# Fitting a nanobody to 3-dehydroquinate dehydratase

This site on 3-dehydroquinate dehydratase poses a mixed chemical problem. Its helix ends and loops place positively charged side chains beside small nonpolar ones and exposed backbone, and a binder must compensate for the water it displaces from the polar groups. Every structure and binding effect here is a computed prediction, not a measurement.

Target sequence: MNILVLNGPNLATLGRREVEIYGKETLADIEKAMMHRAGELQSKLRFFQSNHEGALIDEIESRASETDAIIINPGGLSHTSYPLYDALRAFAKPVLEVHISNIFAREEFRHRSVTGAAAVGVITGLGTSSYLLALEFLTRERGR

Starting nanobody: EVQLVESGGGLVQAGGSLRLSCVASGITISGKMLAWYRQPPGNERDWVATIRADGTKVADSVKGRFTVSRDNAKNTLYLQMNSLEPEDTATYYCWDLKLNIWGQGTLVTVSS

Co-folded model of the target and the binder:
């Protein structure tokens, strides 16, 4: 399974900012943990981070044909970006949205996820485990 | 127990049409996101089409030729395949991502 892992605005500074909210793990630490687990699950990951809405959209569009699923932490775009929502819907393959912090325990403007409506599910508030659980969910064999 | 069962595959000549069915049991498909995938011989599974509560989308390679739909009363997902080409030869699967359940597949063979 080929999975595109997207991180939106301000996520490149994980581990250096607001560690009481987001923890000490960097984006590189998350990517290493995910790559290790993906290797055990015989899945391939591609990582992309941008602070720019359009760059995330372009990445989705340019990778769509080779991508089976998306794991996305949209950052603040989760609460505001209809264009990113539209791109995730147009992808038409599975999307899981993740958040490191529990967005429901934060400012009221974070309680709504516009982009989450394009996802098959949202995992929030479990730190780095939000990403790992999304990976587990996408790669687990069920049914048959 | 949740199951997805595909049917309607077979041998067809190029330019022909087939309608595939995916009958669900143990779940209600109304409003759910469901997809068709295909696995060509010796290759990985490729996405073909998705249906959501508010619309459908098909892969560029089948646009204008394939249509996905559902009949909620029969709890069945359909793939209408027109203008079939030899490269459409594959085993076709329906999939529910949320439950991660695949059907057993139905073989479509398109002869030239």
């Amino acid at each position: 399974m080929n999975i595109l892992v997207l991180n939106g605005p301000n996520l490149a500074t994980l581990g250096r900012r607001e560690v009481e909210i987001y923890g000490k793990e960097t984006l590189a630490d998350i990517e290493k943990a995910m790559m290790h687990r993906a290797g055990e699950l015989q899945s391939k990951l591609r990582f992309f981070q941008s602070n720019h809405e359009g760059a995330l959209i372009d990445e989705i569009e340019s990778r769509a044909s080779e991508t089976d699923a998306i794991i996305i932490n949209p950052g603040g775009l989760s609460h505001t970006s209809y264009p990113l929502y539209d791109a995730l819907r147009a992808f038409a393959k599975p999307v899981l949205e993740v958040h490191i912090s529990n967005i429901f325990a934060r400012e009221e403007f974070r309680h709504r996820s516009v982009t989450g409506a394009a996802a098959v599910g949202v995992i929030t508030g479990l730190g780095t485990s939000s990403y790992l659980l999304a990976l587990e969910f996408l790669t687990r064999e069920r049914g048959r | 127990e949740v199951q997805l069962v595909e049917s309607g595959g077979g041998l067809v000549q190029a330019g022909g049409s087939l309608r595939l069915s995916c009958v669900a049991s143990g779940i209600t498909i109304s409003g759910k996101m469901l997809a068709w995938y295909r696995q060509p011989p010796g290759n990985e599974r490729d996405w073909v089409a998705t249906i959501r509560a508010d619309g459908t989308k098909v892969a560029d390679s089948v646009k204008g030729r394939f249509t996905v739909s559902r009949d909620n009363a029969k709890n069945t997902l359909y793939l209408q395949m027109n203008s079939l080409e030899p490269e459409d030869t594959a085993t076709y699967y329906c999939w529910d991502l949320k439950l991660n359940i695949w059907g057993q597949g139905t073989l479509v063979t398109v002869s030239s």

Numbering runs sequentially along each chain rather than by an antibody scheme. All mutations are in the nanobody, whose binding loops are CDR1, CDR2 and CDR3. Each mutant is built on and compared with the running best, initially the starting design.

## 1. What does L97R do in CDR3?

The binder's Leu97 rests against target Pro94 and Val120. With arginine there, the mutant is predicted to bind far more weakly and is dropped. No reliable pose emerges, but burying a charge against these nonpolar residues is probably costly.

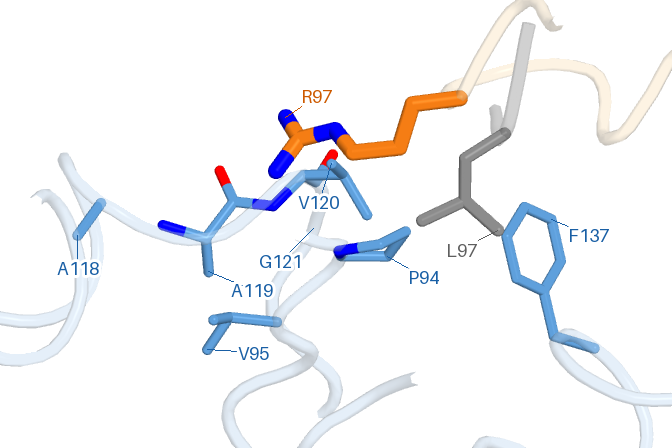
L97R is overlaid on the earlier pose, with the old side chain gray, the new one orange, and target residues including Pro94 and Val120 blue. The close-ups each come from a single predicted structure, whose polar contacts are dashed; the text counts only contacts that most of the models share.

## 2. How does M33K fare in CDR1?

Met33 lies along the target's Lys93. Replacing it with lysine is computed to be strongly unfavorable, so methionine stays. The mutant's placement is uncertain, though repulsion between the lysines is a plausible cause.

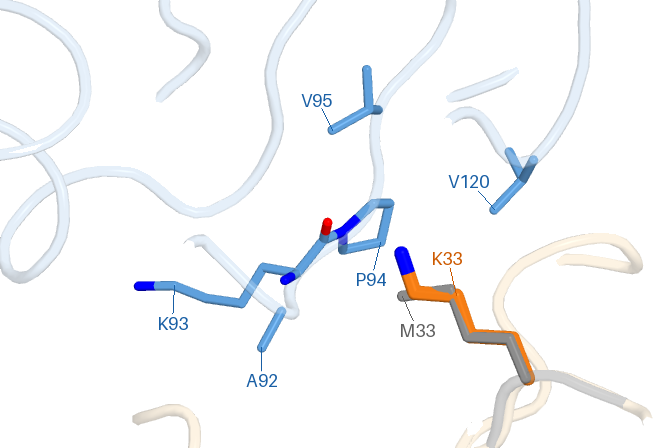
M33K is laid onto the earlier pose near target Lys93 and Val120.

## 3. What happens when R52I, L97H and N100F are combined?

In CDR2, Arg52 sits near target Arg89 and hydrogen-bonds to the backbone of Ala117. In CDR3, Leu97 meets target Pro94 and Val120, while Asn100 bonds to the target backbone at Arg140 and leans on Arg142. The mutant is predicted to bind more weakly and is set aside. It has no dependable pose; lost hydrogen bonds may contribute, but no single mutation can be blamed.

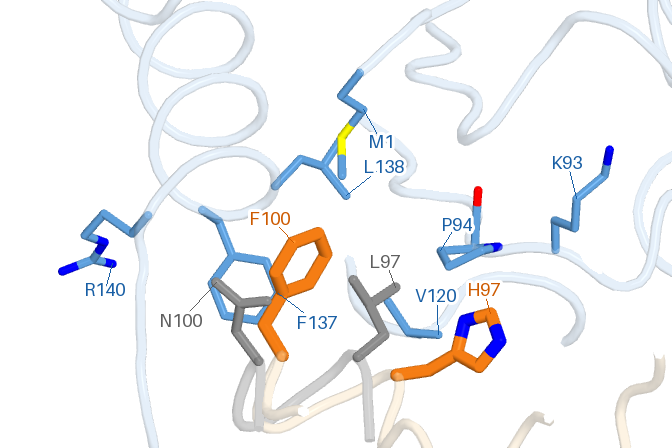
N100F and L97H are superimposed on the earlier pose beside target Pro94, Val120 and Arg140.

## 4. What does K57Y change in CDR2?

Lys57 touches target Ala90 and Ala92 and hydrogen-bonds to the Ala90 backbone. The mutant is predicted to bind more tightly and becomes the running best. Tyr57 gives up that bond but still covers both alanines, and it now lies against target Arg89 and hydrogen-bonds to it. The ring probably helps by offering a broader surface while removing a positive charge near the arginine.

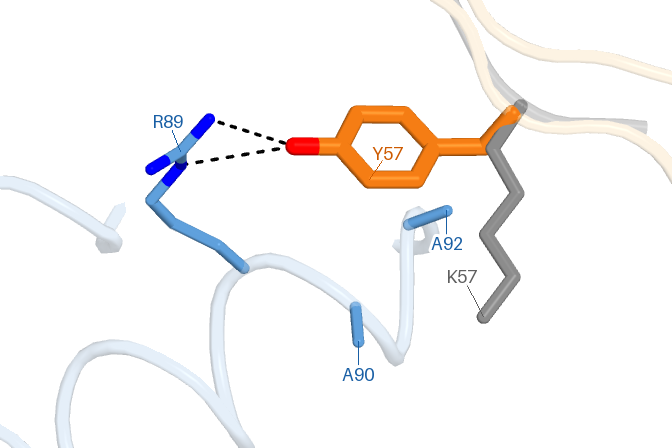
K57Y is shown with target Arg89, Ala90 and Ala92.

## 5. What is the effect of R52Y?

In the running best, Arg52 presses against target Arg89 despite their like charges and bonds to the target backbone at Ala118. Tyrosine is computed to be favorable, and R52Y is carried forward.

Tyr52 contacts target Arg89 and Ala92 and hydrogen-bonds to the Arg89 backbone. Elsewhere, Leu97 replaces Met33 against target Lys93, Tyr57 loses its hydrogen bond, and Ile101 leaves target Gly143. The likely benefit is relief of repulsion by a side chain that can still pack and donate a hydrogen bond.

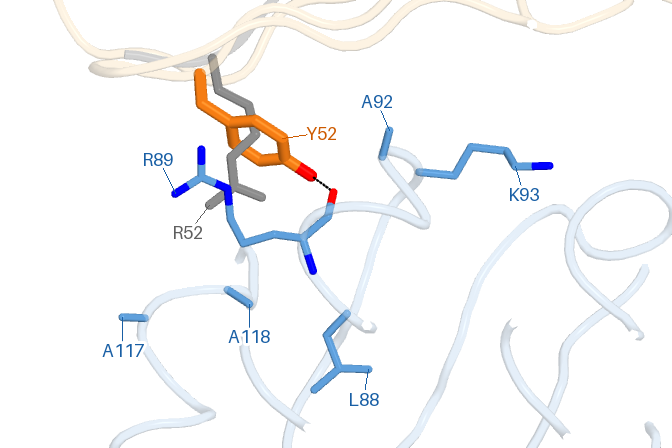
R52Y appears among target residues including Arg89, Ala92 and Ala118.

## 6. How does the interface respond to T50D?

Thr50 of CDR2 sits against target Ala92 and hydrogen-bonds to its backbone. Much weaker binding is predicted for this mutant, so threonine remains. The complex cannot be placed reliably. Charged aspartate cannot donate a hydrogen bond as threonine does and is costly to bury, either of which might explain the loss.

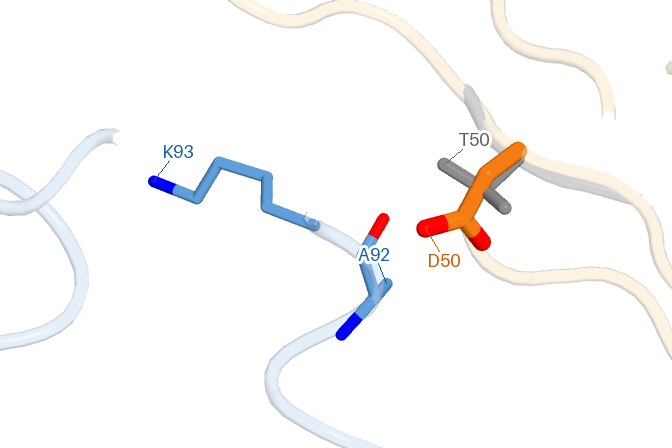
T50D is overlaid on the earlier pose next to target Ala92 and Lys93.

## 7. What follows from G55F?

Gly55, also in CDR2, only grazes target Arg89. Phenylalanine is computed to be highly unfavorable and is not kept. No trustworthy contacts can be assigned, but the loop may need glycine's small size or its unusual backbone angles.

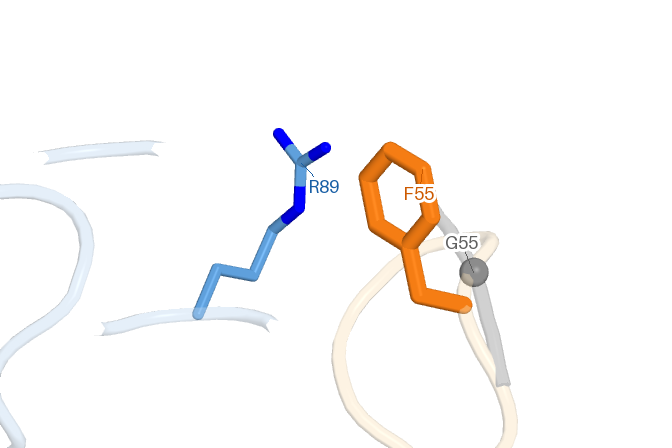
G55F is shown beside target Arg89.

## 8. What do M33Q, L97Y and N100W do together?

At this stage Met33 touches target Val120, Leu97 lies on target Lys93 and Pro94, and Asn100 bonds to the target backbone at Arg140. The mutant is predicted to bind far more tightly, and all three mutations enter the running best.

Gln33 only brushes target Ala92 and Val120. Tyr97 spans target Lys93, Pro94 and Val120 and hydrogen-bonds to the Ala92 backbone. Trp100 keeps the Arg140 bond, nestles among target Met1, Pro94, Leu138 and Arg140, and bonds backbone to backbone with Gly143. The binder's framework Trp102 gains packing and a backbone hydrogen bond with target Arg142, while Tyr52 leaves target Ala92 and the binder's Trp95 leaves target Pro94.

The larger rings plausibly cover nonpolar surface while satisfying exposed backbone, although the credit belongs to the combination.

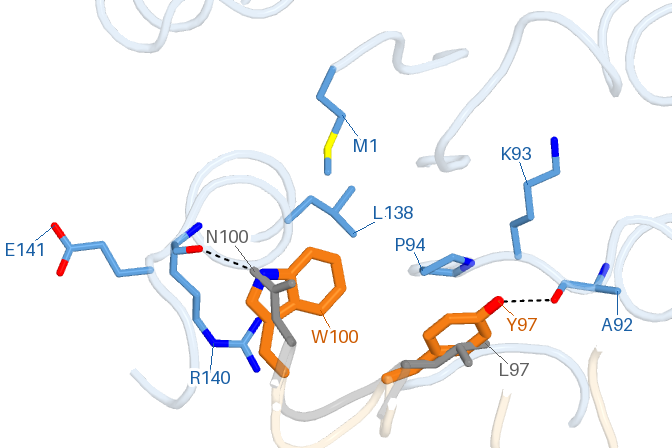
N100W and L97Y are drawn with target Met1, Ala92, Pro94, Leu138 and Arg140.

## 9. How do T50M, Y57Q and Y97W fare as a set?

Thr50 and Tyr97 both bond to the target backbone at Ala92. Tyr57 covers target Arg89, Ala90 and Ala92, and Tyr97 covers Lys93, Pro94 and Val120. The set is computed to be very unfavorable and is discarded. With no reliable pose, lost hydroxyl groups, crowding and the missing ring at position 57 all remain possible causes.

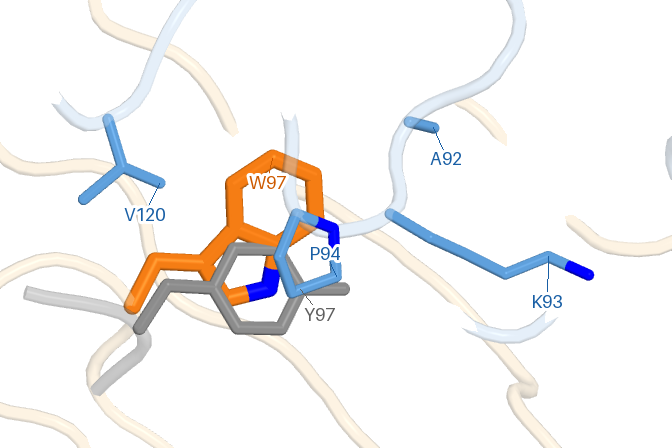
Y97W is laid onto the earlier pose by target Ala92, Lys93, Pro94 and Val120.

## 10. What comes of Q33H, Y57F and Y97V?

Gln33 makes only glancing contact, Tyr57 lies over the target's Arg89 region, and Tyr97 reaches from target Ala92 to Val120. This mutant is predicted to bind much more weakly, leaving the running best unchanged.

Phe57 preserves the tyrosine's packing and His33 skims target Ala92, but Val97 retains only Val120. The nanobody shifts: Trp95 regains target Pro94, Trp100 trades target Met1 for Phe137, and the binder's Lys98 and Trp100 lose their bonds to Arg140. Shrinking residue 97 is a likely contributor, though histidine at 33 could matter too.

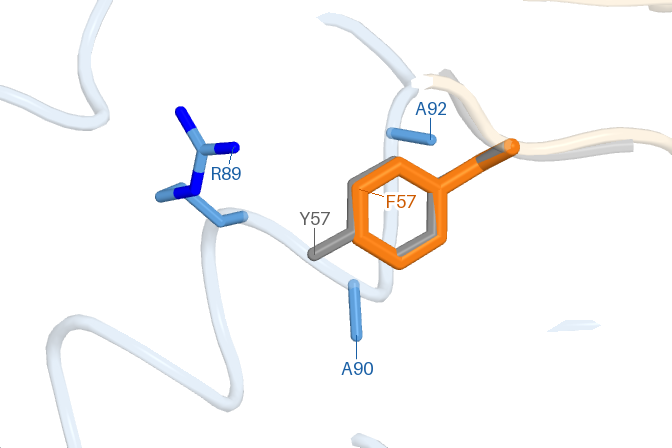
Y57F is shown against target Arg89, Ala90 and Ala92.

## 11. What about Y52N, Y97A and W100V?

Tyr52 engages target Arg89, Tyr97 the patch around Pro94, and Trp100 the surface around Met1 and Leu138, each also bonding to target backbone. The combination is computed to be strongly unfavorable and is not retained.

In an altered pose, Asn52 scarcely reaches target Arg89, Ala97 just grazes Val120, and Val100 meets target Phe137 and Glu141. Trp95 returns to target Pro94, but Tyr57 leaves Arg89, and the binder's Lys98 and Trp102 lose their backbone bonds. The smaller side chains probably cannot fill the space the rings occupy.

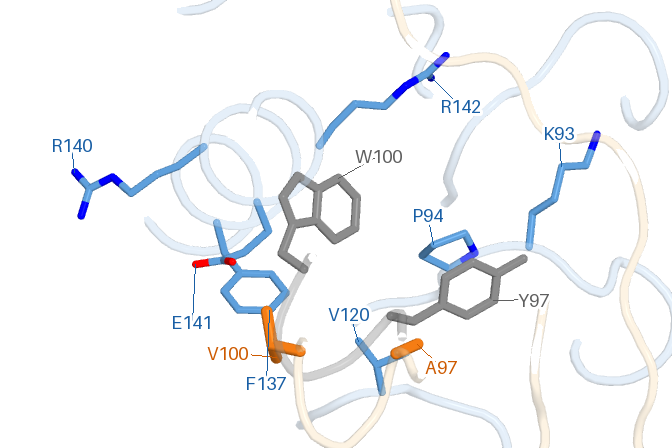
W100V and Y97A appear with target Pro94, Val120, Phe137 and Glu141.

## 12. What does K98V do?

Lys98 in CDR3 uses its backbone to hydrogen-bond with target Arg140. The mutant is predicted to bind about as tightly as the running best, which keeps its lysine. Val98 preserves the bond and adds contact with target Val120, to no clear benefit. This position seems to contribute mainly through its backbone.

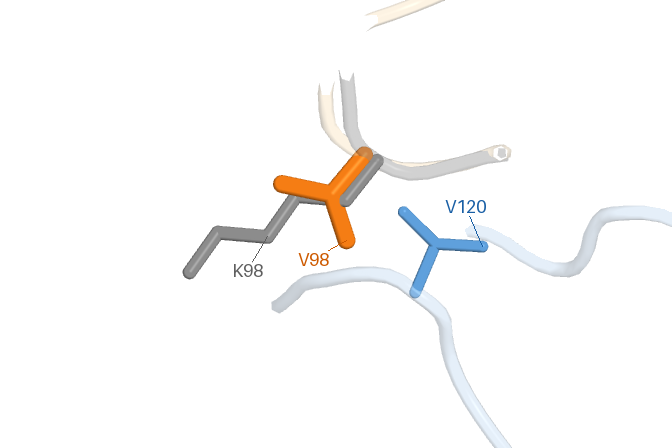
K98V is drawn next to target Val120.

## 13. How does Q33V affect binding?

Gln33 lightly touches target Ala92 and Val120. With valine, the nanobody is predicted to bind far more weakly, so glutamine stays. Val33 has no consistent target contact, and the pose moves: Lys98 and Trp100 lose their bonds to target Arg140, and Trp100 exchanges Met1 for Phe137. Glutamine's own contacts do not explain so large an effect; it may help position CDR3.

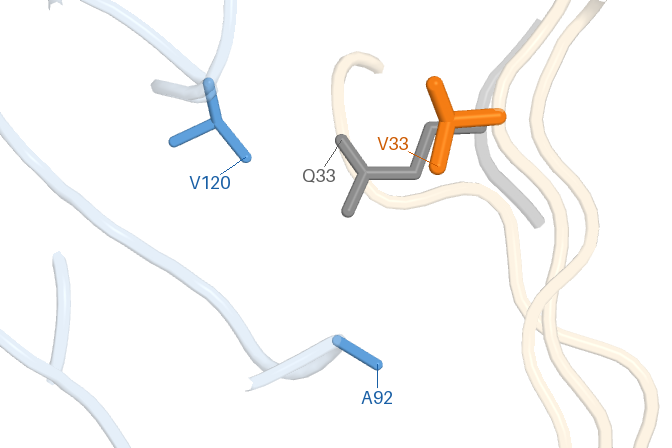
Q33V is shown near target Ala92 and Val120.

## 14. What is the result of D54S?

Asp54 in CDR2 forms a salt bridge with target Arg89. Serine is computed to be highly unfavorable and is rejected. The mutant has no dependable pose, and since serine cannot supply the negative charge, the salt bridge is probably an anchor.

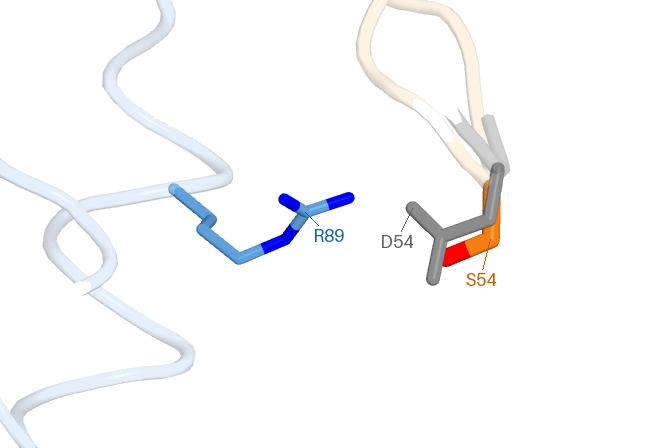
D54S is pictured with target Arg89.

## 15. How does G55D fare?

Gly55 sits at the edge of contact with target Arg89. The aspartate mutant is predicted to bind much more weakly, and glycine remains. No reliable pose appears, despite the potential attraction to arginine. Since phenylalanine also fares badly here, a need for glycine in the loop is the likelier explanation.

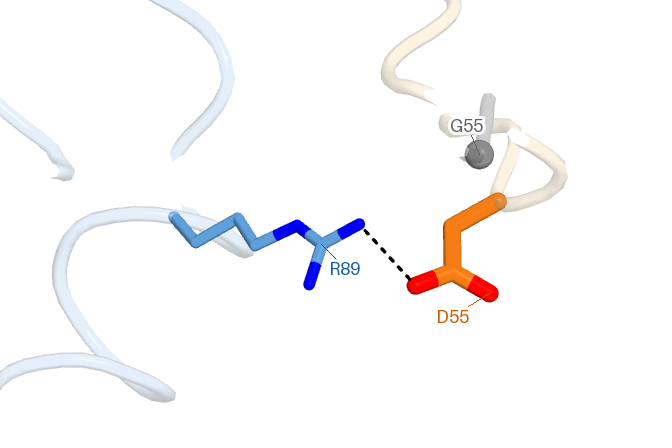
G55D is displayed alongside target Arg89.

## What does this target want from a binder?

The best design overall is mutant 8, which carries M33Q, R52Y, K57Y, L97Y and N100W. It is predicted to bind far more tightly than the start, with a confidently modelled interface.

Final sequence: EVQLVESGGGLVQAGGSLRLSCVASGITISGKQLAWYRQPPGNERDWVATIYADGTYVADSVKGRFTVSRDNAKNTLYLQMNSLEPEDTATYYCWDYKLWIWGQGTLVTVSS

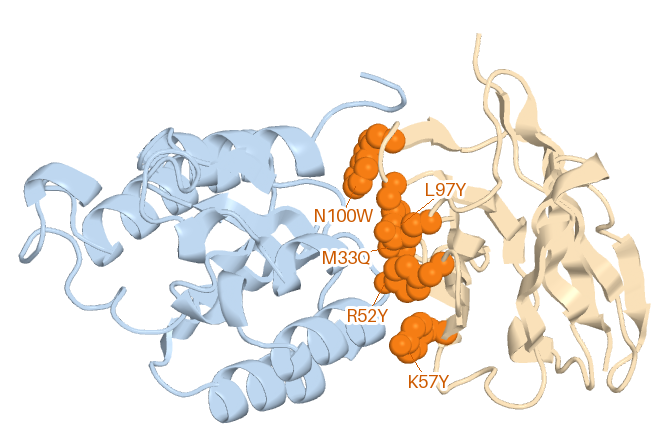
The whole final complex shows the target in pale blue and the binder in pale orange, with side chains that differ from the start as orange spheres.

Around target Arg89, the predictions favor an aspartate at binder position 54, flanked by tyrosines in place of positive charges at 52 and 57. At target Ala92, they favor the small hydrogen-bonding Thr50, with framework Trp47 packing nearby. Across target Pro94, Val120 and the C-terminal stretch, they favor aromatic side chains that can also bond to backbone, Tyr97 and Trp100, together with Gln33. The backbones of binder residues 98 and 102 add hydrogen bonds, and 98 accepts either lysine or valine.

The predictions argue against positive charge at binder position 33 or 97, valine at 33, aspartate at 50, removing the charge at 54, replacing Gly55, and shrinking the interface aromatics together.